The target is a DNA-binding response regulator of the NarL/FixJ family, possibly a single domain of it.

Target sequence: MTTTVEAVGTTTYGPPRRRVPVGVHASDPILRAGVVHQLRQRPEVDLLPEEDAERASVALVVVDQVDEETTRLLRRLRHGDARVGLVVGRFERTALQSAIECGVAAVLRRATATGERLVEMVTAMSRGEGVLPGDLLGHLIDHVGRLQREVLDPRGLTLSTLTAREVDVLRLIAEGFDTAEIAAKMSYSERTVKNILHEITTRLHLRNRAHAVGYALRQGLI

Starting nanobody, numbered sequentially along the chain: QVQLVESGGGLVQAGGSLRLSCAASRRISDFLFMAWFRQAPGKEREFVAKIFPRSGSTTYGDSVKGRFTISRDKGKNTVYLQMDSLKPEDTAVYYCAALRVTLLKGLVYWRFYWGQGTQVTVSS

In silico complex, binder last:
């Protein structure tokens, strides 16, 4: 397998110019119907008929959990040109390594797989990104690097729910700095700092910056 | 949009040294980590060294520990691999890699970027 870095400057524009061809692979007809229903009316997606699924640029594999049958399918799809994503009922840490080795770019738990989430995942995959539930970030790091666990900075592992820049911003808030001081220290605009805080609070369903700092402290993230 | 460009590879005698450079097209502190991997003919890609650009924390593969040093220069957006006491077994294509991570709406969006690789050949 050849790994190349391609120049990818594409962004998601309006639906008429860039519909992503998607194939759905599911042996359970109820699970299949659910995902198909969510995608059918989305203008961002060109949902291919089952007989044409192998021509898709994005393949969604919909299962309850990753078993040997699923692994065989993932290996087959790996040989094709499609980016592969899992929509899965139960996805434990032990399954992540197998999925990545089979070339899986994205995982979404079925319980949170709304049409919006599925479109976000499909769109990210079409741009060359991977997607994981936030609690699995540390396992991604471990797999890629095969790093000695004792050398991982605990602050690095806390990125399972926050990025490094988000952690840095929250640390500075906890130390009493205001937005302007944080922007100066990090070489960001004040707008950027405010946007970072907004994204943290929105993503984690937190009320305000004080709540975000309290959350981060309780979770050991700062 | 993100490009990683390796340089510094070449032919060297056993016991010699080389320094590889990886220049990034954006601030290296925007990545969670940057790393070097290598691939010898007929073998799987092997982790060599990793650095977290913000903290400077580093880790090394067992086969290179004590002989190789990864470092960064944030001002030049560059990561280096200093390779000392080179052995014929170190012969491989060396790849620079970087992991960018964004957290949004409870999901981790990640992208792994690779350079094109640079050949290192160590003769006995």
């Amino acid at each position: 397998m050849t790994t190349t870095v391609e120049a990818v400057g594409t962004t998601t524009y309006g639906p008429p110019r860039r519909r992503v061809p998607v194939g759905v692979h599911a042996s359970d007809p109820i699970l299949r119907a659910g995902v198909v229903h969510q995608l059918r009316q989305r203008p961002e997606v060109d949902l291919l008929p089952e007989e044409d699924a192998e021509r898709a640029s994005v393949a969604l594999v919909v299962v309850d959990q990753v078993d040997e049958e699923t692994t065989r399918l993932l290996r087959r799809l790996r040989h094709g040109d499609a980016r592969v994503g899992l929509v899965v009922g139960r996805f434990e840490r032990t399954a992540l390594q197998s999925a990545i080795e089979c070339g899986v770019a994205a995982v979404l738990r079925r319980a949170t797989a709304t049409g919006e989430r599925l479109v976000e995942m499909v769109t990210a995959m079409s741009r060359g990104e991977g997607v994981l539930p936030g609690d699995l970030l540390g396992h991604l790091i471990d797999h890629v690097g095969r790093l000695q666990r004792e050398v991982l900075d605990p602050r690095g592992l806390t990125l399972s729910t926050l990025t490094a820049r988000e952690v840095d911003v929250l640390r500075l808030i906890a130390e009493g700095f205001d937005t302007a001081e944080i922007a100066a220290k990090m070489s960001y605009s004040e707008r950027t700092v405010k946007n970072i805080l907004h994204e943290i609070t929105t993503r984690l369903h937190l009320r305000n910056r004080a709540h975000a700092v309290g959350y981060a402290l309780r979770q050991g993230l700062i | 949009q993100v490009q990683l460009v390796e340089s510094g590879g070449g032919l060297v005698q056993a016991g010699g040294s080389l320094r590889l450079s990886c220049a990034a097209s954006r601030r290296i502190s925007d990545f969670l980590f940057m790393a070097w991997f290598r691939q010898a003919p007929g073998k799987e890609r092997e982790f060599v060294a990793k650095i977290f650009p913000r903290s400077g924390s580093t880790t090394y593969g067992d086969s290179v520990k004590g002989r190789f040093t990864i470092s960064r220069d944030k001002g030049k957006n560059t990561v280096y691999l200093q390779m000392d006491s080179l052995k014929p077994e170190d012969t491989a294509v060396y790849y620079c890699a970087a992991l960018r991570v964004t957290l949004l709406k409870g999901l981790v969006y990640w992208r792994f970027y690779w350079g094109q690789g640079t050949q290192v050949t160590v003769s006995s």

All structures and binding outcomes here are computed predictions, not measurements.

## Round 1: Arg111→Gln

Arg111, in the binder's CDR3 loop, hydrogen-bonds to the backbone of target Arg127 and rests against Gly128 and Glu129. The Arg111→Gln substitution is predicted to hurt binding. The variant cannot be placed reliably, so loss of that hydrogen bond is only a possible cause. The starting design remains the current lead.

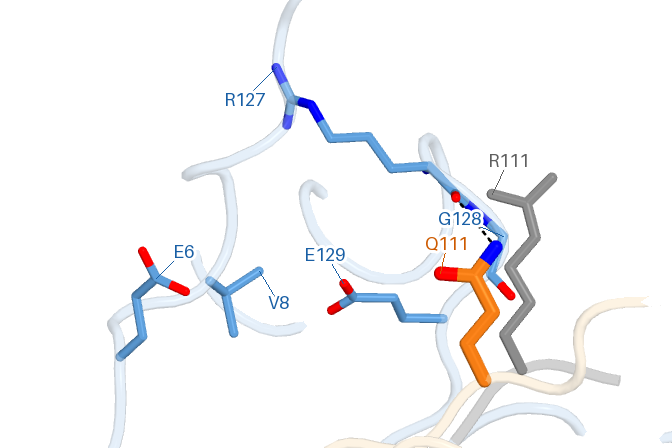
Arg111→Gln near target Arg127, Gly128 and Glu129, with the old side chain gray, the new one orange and target residues blue. Throughout, dashed lines are the polar contacts of just the one model drawn; the text counts only contacts that most of the models share.

## Round 2: Tyr109→Phe

CDR3 Tyr109 lies against target Ala124 and Val131. After Tyr109→Phe, the modelled interface is plausibly as stable as before, and the substitution is not kept. In a shifted pose, phenylalanine retains these contacts and also touches target Glu120, suggesting that the ring matters more than the hydroxyl.

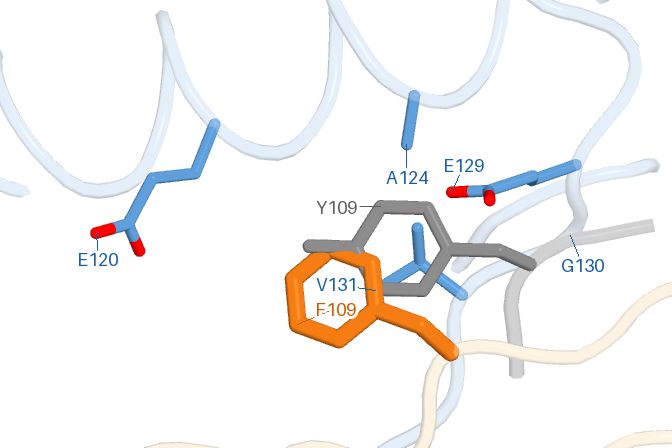
Tyr109→Phe with target Glu120, Ala124 and Val131.

## Round 3: Leu32→Trp and Arg111→Thr

CDR1 Leu32 contacts target Ile141 and Leu159, while binder Arg111 engages target Arg127 through Glu129. The double variant is predicted to bind less tightly than the current lead. No dependable pose emerges and the effects cannot be separated, although round 1 makes removal of the arginine a suspect.

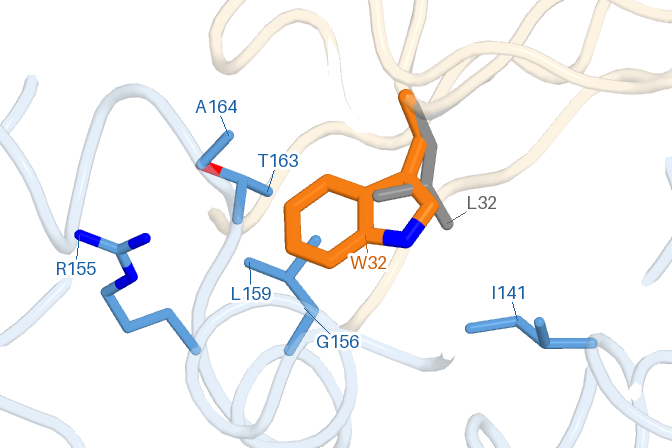
Leu32→Trp laid onto the earlier pose, near target Ile141 and Leu159.

## Round 4: Leu104→Lys

CDR3 Leu104 only grazes target Arg117. With Leu104→Lys, predicted binding improves, and the variant becomes the current lead. The pose shifts, but lysine is just as marginal a neighbour of Arg117, so the contacts do not explain the gain.

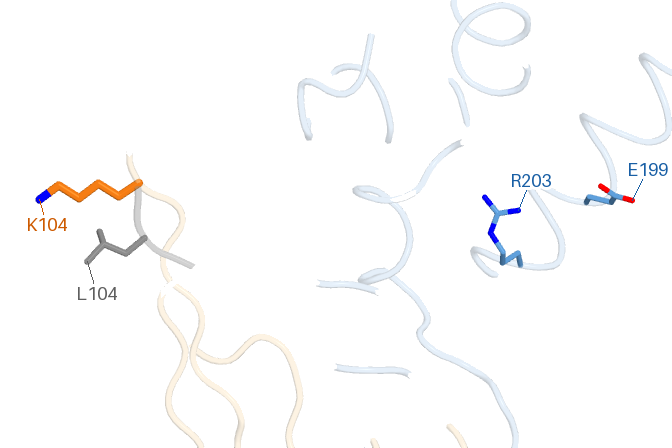
Leu104→Lys with target Glu199 and Arg203.

## Round 5: Thr59→Asp and Leu99→Asp

Neither Thr59 in CDR2 nor Leu99 in CDR3 touches the target consistently. Against the current lead, the computed outcome of replacing both with aspartate is a large loss. The bound position is uncertain. Placing carboxylates where water is scarce could be costly, but neither substitution is tested alone.

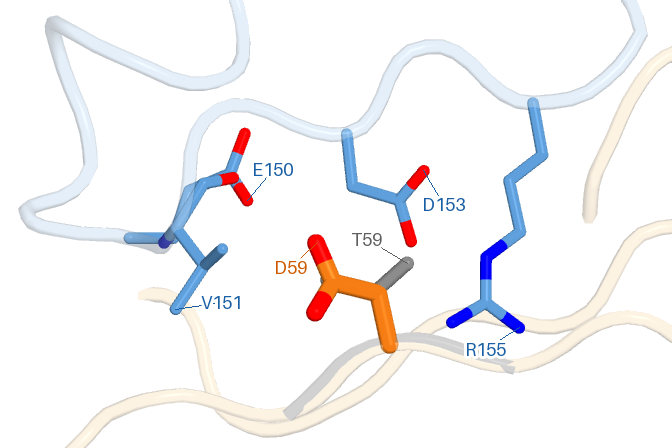
Thr59→Asp laid onto the earlier pose, near target Glu150, Asp153 and Arg155.

## Round 6: Trp110→Tyr

CDR3 Trp110 pairs its backbone with target Gly130 and nestles against Ala105, Leu132 and Leu140. The Trp110→Tyr variant is expected to improve binding and becomes the current lead, retaining Lys104.

Tyrosine preserves the pairing and the leucine contacts, touches target Val131 and hydrogen-bonds to the backbone of Ala105. As the pose adjusts, binder Phe112 gains contact with target Val144, while binder Val101 and Val108 lose their packing against target Leu137 and Leu132, respectively. The site likely suits a ring that covers nonpolar surface while offering a hydroxyl to the backbone.

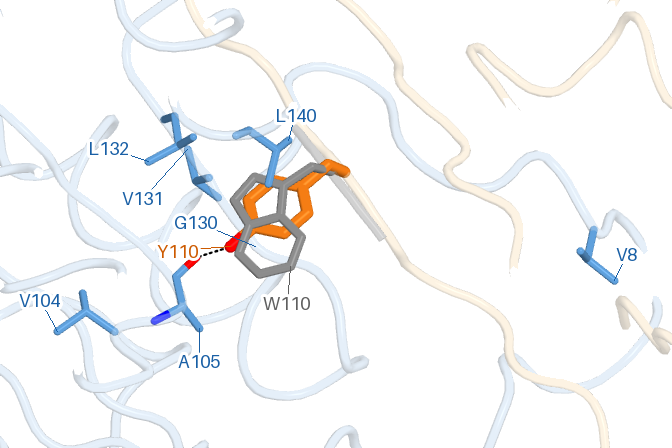
Trp110→Tyr among target Ala105, Gly130, Val131, Leu132 and Leu140.

## Round 7: Leu107→Met and Tyr110→Phe

CDR3 Leu107 touches target Leu108, Arg117 and Val131, and binder Tyr110 hydrogen-bonds to target Ala105. Together, the substitutions are predicted to hurt binding. In a shifted pose, methionine trades target Arg117 for Leu132 and Pro133, while phenylalanine keeps the ring contacts without the Ala105 bond. This fits a useful role for the hydroxyl, though methionine may also contribute to the loss.

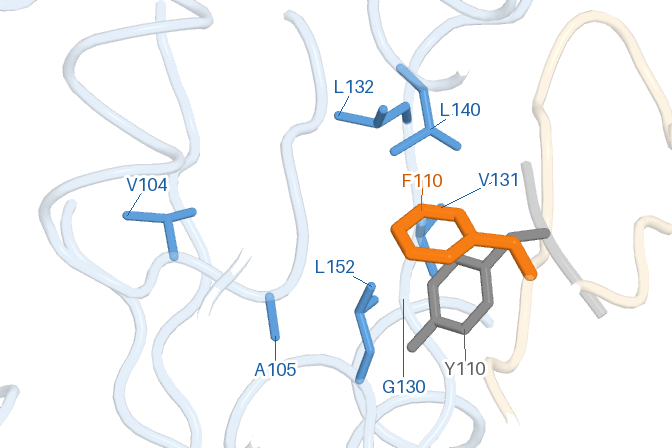
Tyr110→Phe with target Ala105, Gly130, Leu132 and Leu140.

## Round 8: Tyr109→Phe

In the current lead, binder Tyr109 hydrogen-bonds to target Glu120 as well as touching Ala124 and Val131. The modelled interface after Tyr109→Phe is plausibly as stable as before, and tyrosine stays. The pose moves, simple contact with Glu120 replaces the bond, and binder Lys104 forms a salt bridge to that glutamate, which may compensate.

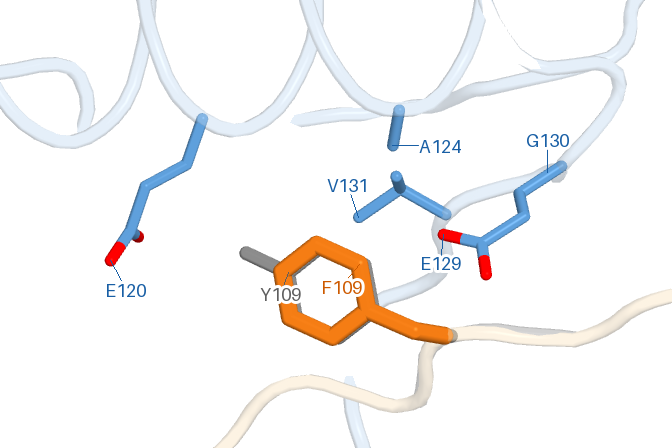
Tyr109→Phe near target Glu120, Ala124 and Val131, with the old binder laid onto the new pose.

## Round 9: Phe33→Leu and Thr102→Arg

CDR1 Phe33 rests on target Val144, whereas CDR3 Thr102 has no lasting target partner. The double variant is predicted to bind more tightly than the current lead, and both substitutions are carried forward. In the adjusted pose, leucine reaches target Ile141 as well as Val144, and arginine forms a salt bridge with target Glu129. Better fit against the helix, charge pairing or both could be responsible.

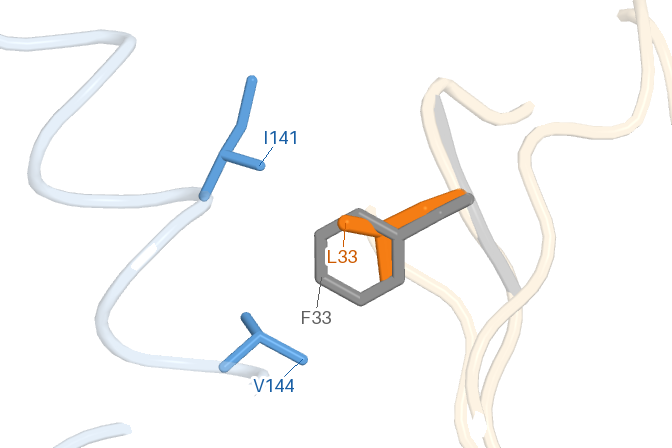
Phe33→Leu near target Ile141 and Val144, with the old binder laid onto the new pose.

## Round 10: Gly106→Pro and Arg111→Phe

CDR3 Gly106 shares a backbone hydrogen bond with target Gly134, and binder Arg111 bonds to the target Arg127 backbone. With both replaced, predicted binding deteriorates.

Proline keeps the Gly134 bond and touches target Arg117, while phenylalanine lies against target Gly128 and Glu129 without bonding to Arg127. The pose shifts, separating binder Leu99 from target Leu140 and removing the contacts of binder Lys105 and Leu107 with Arg117, although binder Val108 regains packing against target Leu132. The missing arginine or a stiffer loop may explain the loss.

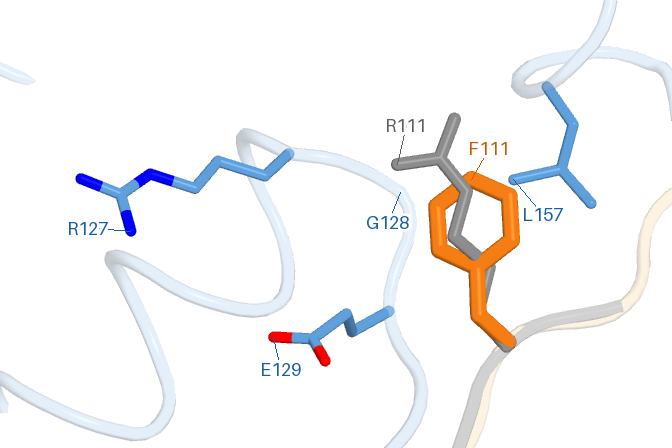
Arg111→Phe near target Arg127, Gly128 and Glu129, with the old binder laid onto the new pose.

## Round 11: Tyr109→Phe

Binder Tyr109 still bonds to target Glu120 and contacts Ala124 and Val131. Against the current lead, the computed outcome for Tyr109→Phe is a wash, so it is not adopted. Phenylalanine touches the same residues in a shifted pose. No new salt bridge appears this time, suggesting that the hydroxyl is simply dispensable.

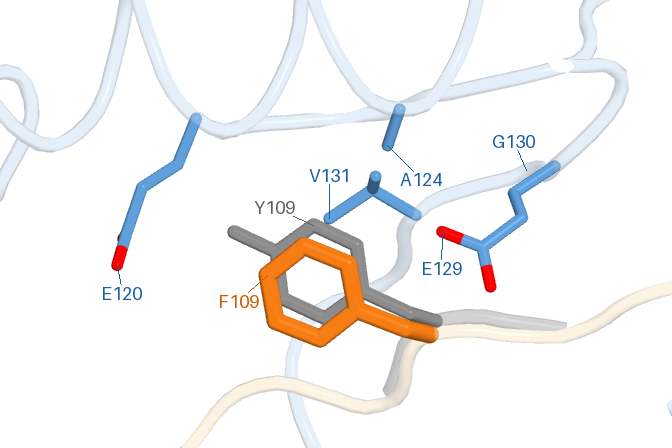
Tyr109→Phe beside target Glu120, Ala124 and Val131, with the old binder laid onto the new pose.

## Round 12: Val108→Tyr

CDR3 Val108 pairs its backbone with target Leu132 and sits against Gly134 and Leu137. The Val108→Tyr variant is expected to reduce binding. Tyrosine keeps those contacts and binder Val101 gains contact with Leu137, but binder Gly106 loses its backbone bond to Gly134. The larger ring may push the loop out of alignment.

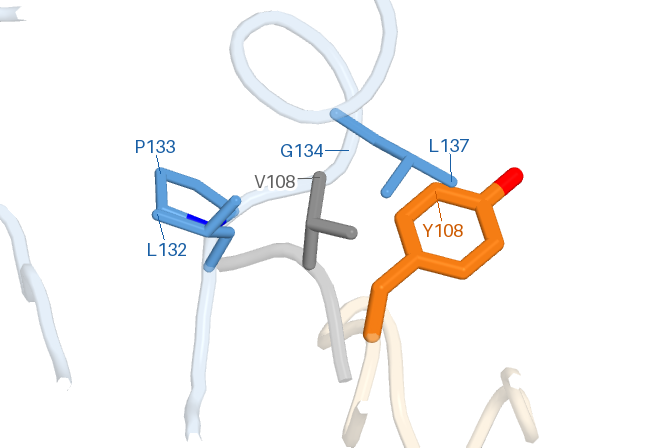
Val108→Tyr with target Leu132, Pro133, Gly134 and Leu137.

## Round 13: Arg111→Val

Binder Arg111 lies along target Gly128 and Glu129 and bonds to the Arg127 backbone. Arg111→Val is predicted to hurt binding. Valine touches only Glu129, and the altered pose breaks the bond between binder Tyr109 and target Glu120. Given the glutamine result, arginine's combination of reach, charge and hydrogen bonding appears important.

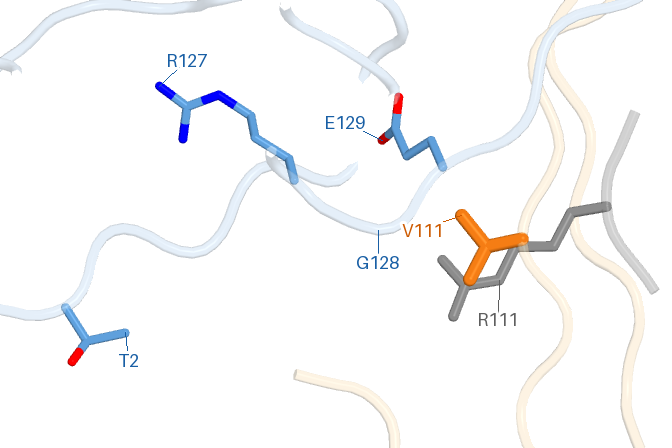
Arg111→Val with target Arg127, Gly128 and Glu129.

## Round 14: Lys105→Gly

CDR3 Lys105 bonds through its backbone to target Arg117, but no longer has the starting design's salt bridges to target Glu116 and Glu120. After Lys105→Gly, the modelled interface is plausibly just as stable, and lysine is retained. Glycine makes the same bond despite a pose shift, which likely explains the tolerance.

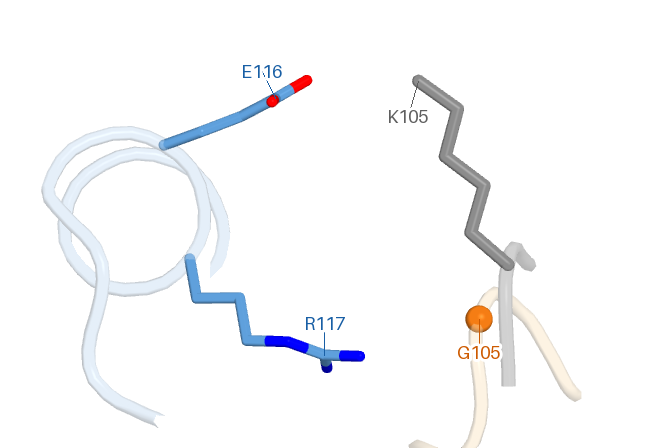
Lys105→Gly with target Glu116 and Arg117.

## Round 15: Val101→Thr and Tyr110→Lys

CDR3 Val101 brushes target Leu137, while binder Tyr110 bonds to target Ala105 and contacts Gly130, Val131, Leu132 and Leu140. The double variant is predicted to bind far less tightly than the current lead.

Threonine remains peripheral, and lysine loses the Ala105 bond and the Val131 contact. The shifted pose adds a salt bridge from binder Lys105 to target Glu116. A charge in the ring's nonpolar site is the likelier cause of the loss, though it is not isolated here.

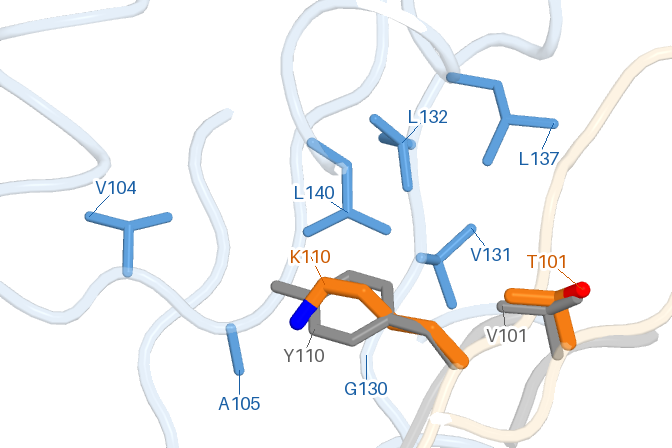
Tyr110→Lys and Val101→Thr with target Ala105, Leu132, Leu137 and Leu140.

## Round 16: Leu99→Thr

In the current lead, binder Leu99 leans on target Leu140. With Leu99→Thr, predicted binding deteriorates. The pose shifts and threonine finds no consistent partner, probably because it is shorter and more polar. A salt bridge gained between binder Lys105 and target Glu116 does not make up the difference.

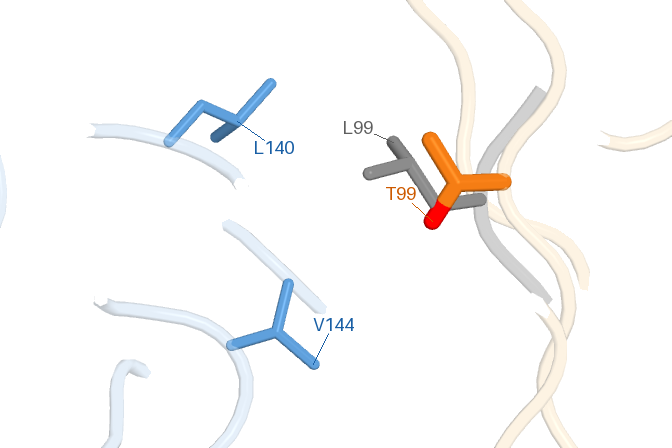
Leu99→Thr with target Leu140 and Val144.

## Round 17: Tyr110→Arg

Binder Tyr110 sits against target Val131, Leu132 and Leu140 and bonds to the backbones of Ala105 and Gly130. The Tyr110→Arg variant is expected to reduce binding sharply. Arginine keeps the Gly130 pairing and Leu140 contact but loses Ala105, Val131 and Leu132. In the shifted pose, binder Lys105 bridges to target Glu116 and binder Val108 settles against Leu132. As with lysine, a flexible, charged side chain appears poorly suited to this site.

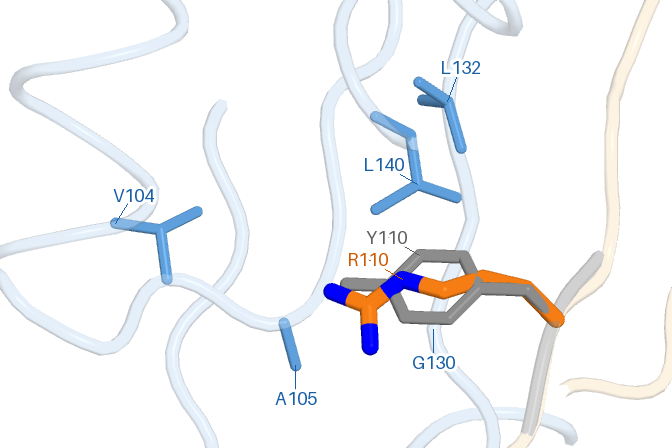
Tyr110→Arg near target Ala105, Gly130, Leu132 and Leu140, with the old binder laid onto the new pose.

## Final design

The best design comes from round 9 and carries Phe33→Leu, Thr102→Arg, Leu104→Lys and Trp110→Tyr. It is predicted to bind far better than the starting nanobody, with a confidently modelled interface.

Final sequence: QVQLVESGGGLVQAGGSLRLSCAASRRISDFLLMAWFRQAPGKEREFVAKIFPRSGSTTYGDSVKGRFTISRDKGKNTVYLQMDSLKPEDTAVYYCAALRVRLKKGLVYYRFYWGQGTQVTVSS

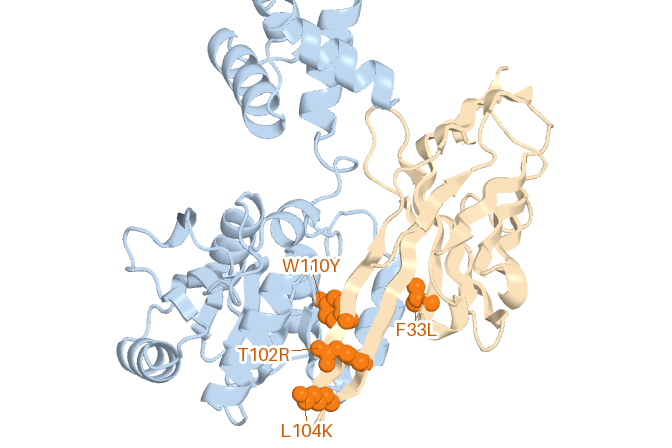
The final complex, with the target pale blue, the binder pale orange and side chains that differ from the start as orange spheres.

## What the predictions favor

The predictions favor a CDR3 whose backbone runs along the target strand, pairing binder Gly106, Val108 and Tyr110 with target Gly134, Leu132 and Gly130. Among the residues tried, binder position 110 does best with tyrosine, which combines a ring with a bond to target Ala105. Position 108 prefers compact valine, and position 111 prefers arginine, which reaches the target Arg127 backbone.

Nonpolar binder residues, including Leu32, Leu33, Leu99 and Phe112, cover the target helix at Leu140, Ile141 and Val144. Binder Leu33 and Arg102, the latter paired with target Glu129, are supported only jointly, and Lys104 is favored for unclear reasons. The binder's Tyr109 hydroxyl and Lys105 side chain appear optional.

The predictions argue most strongly against a positive charge at binder position 110 and against aspartates at 59 and 99 together. They also disfavor replacing Arg111, enlarging Val108 to tyrosine or shortening Leu99 to threonine.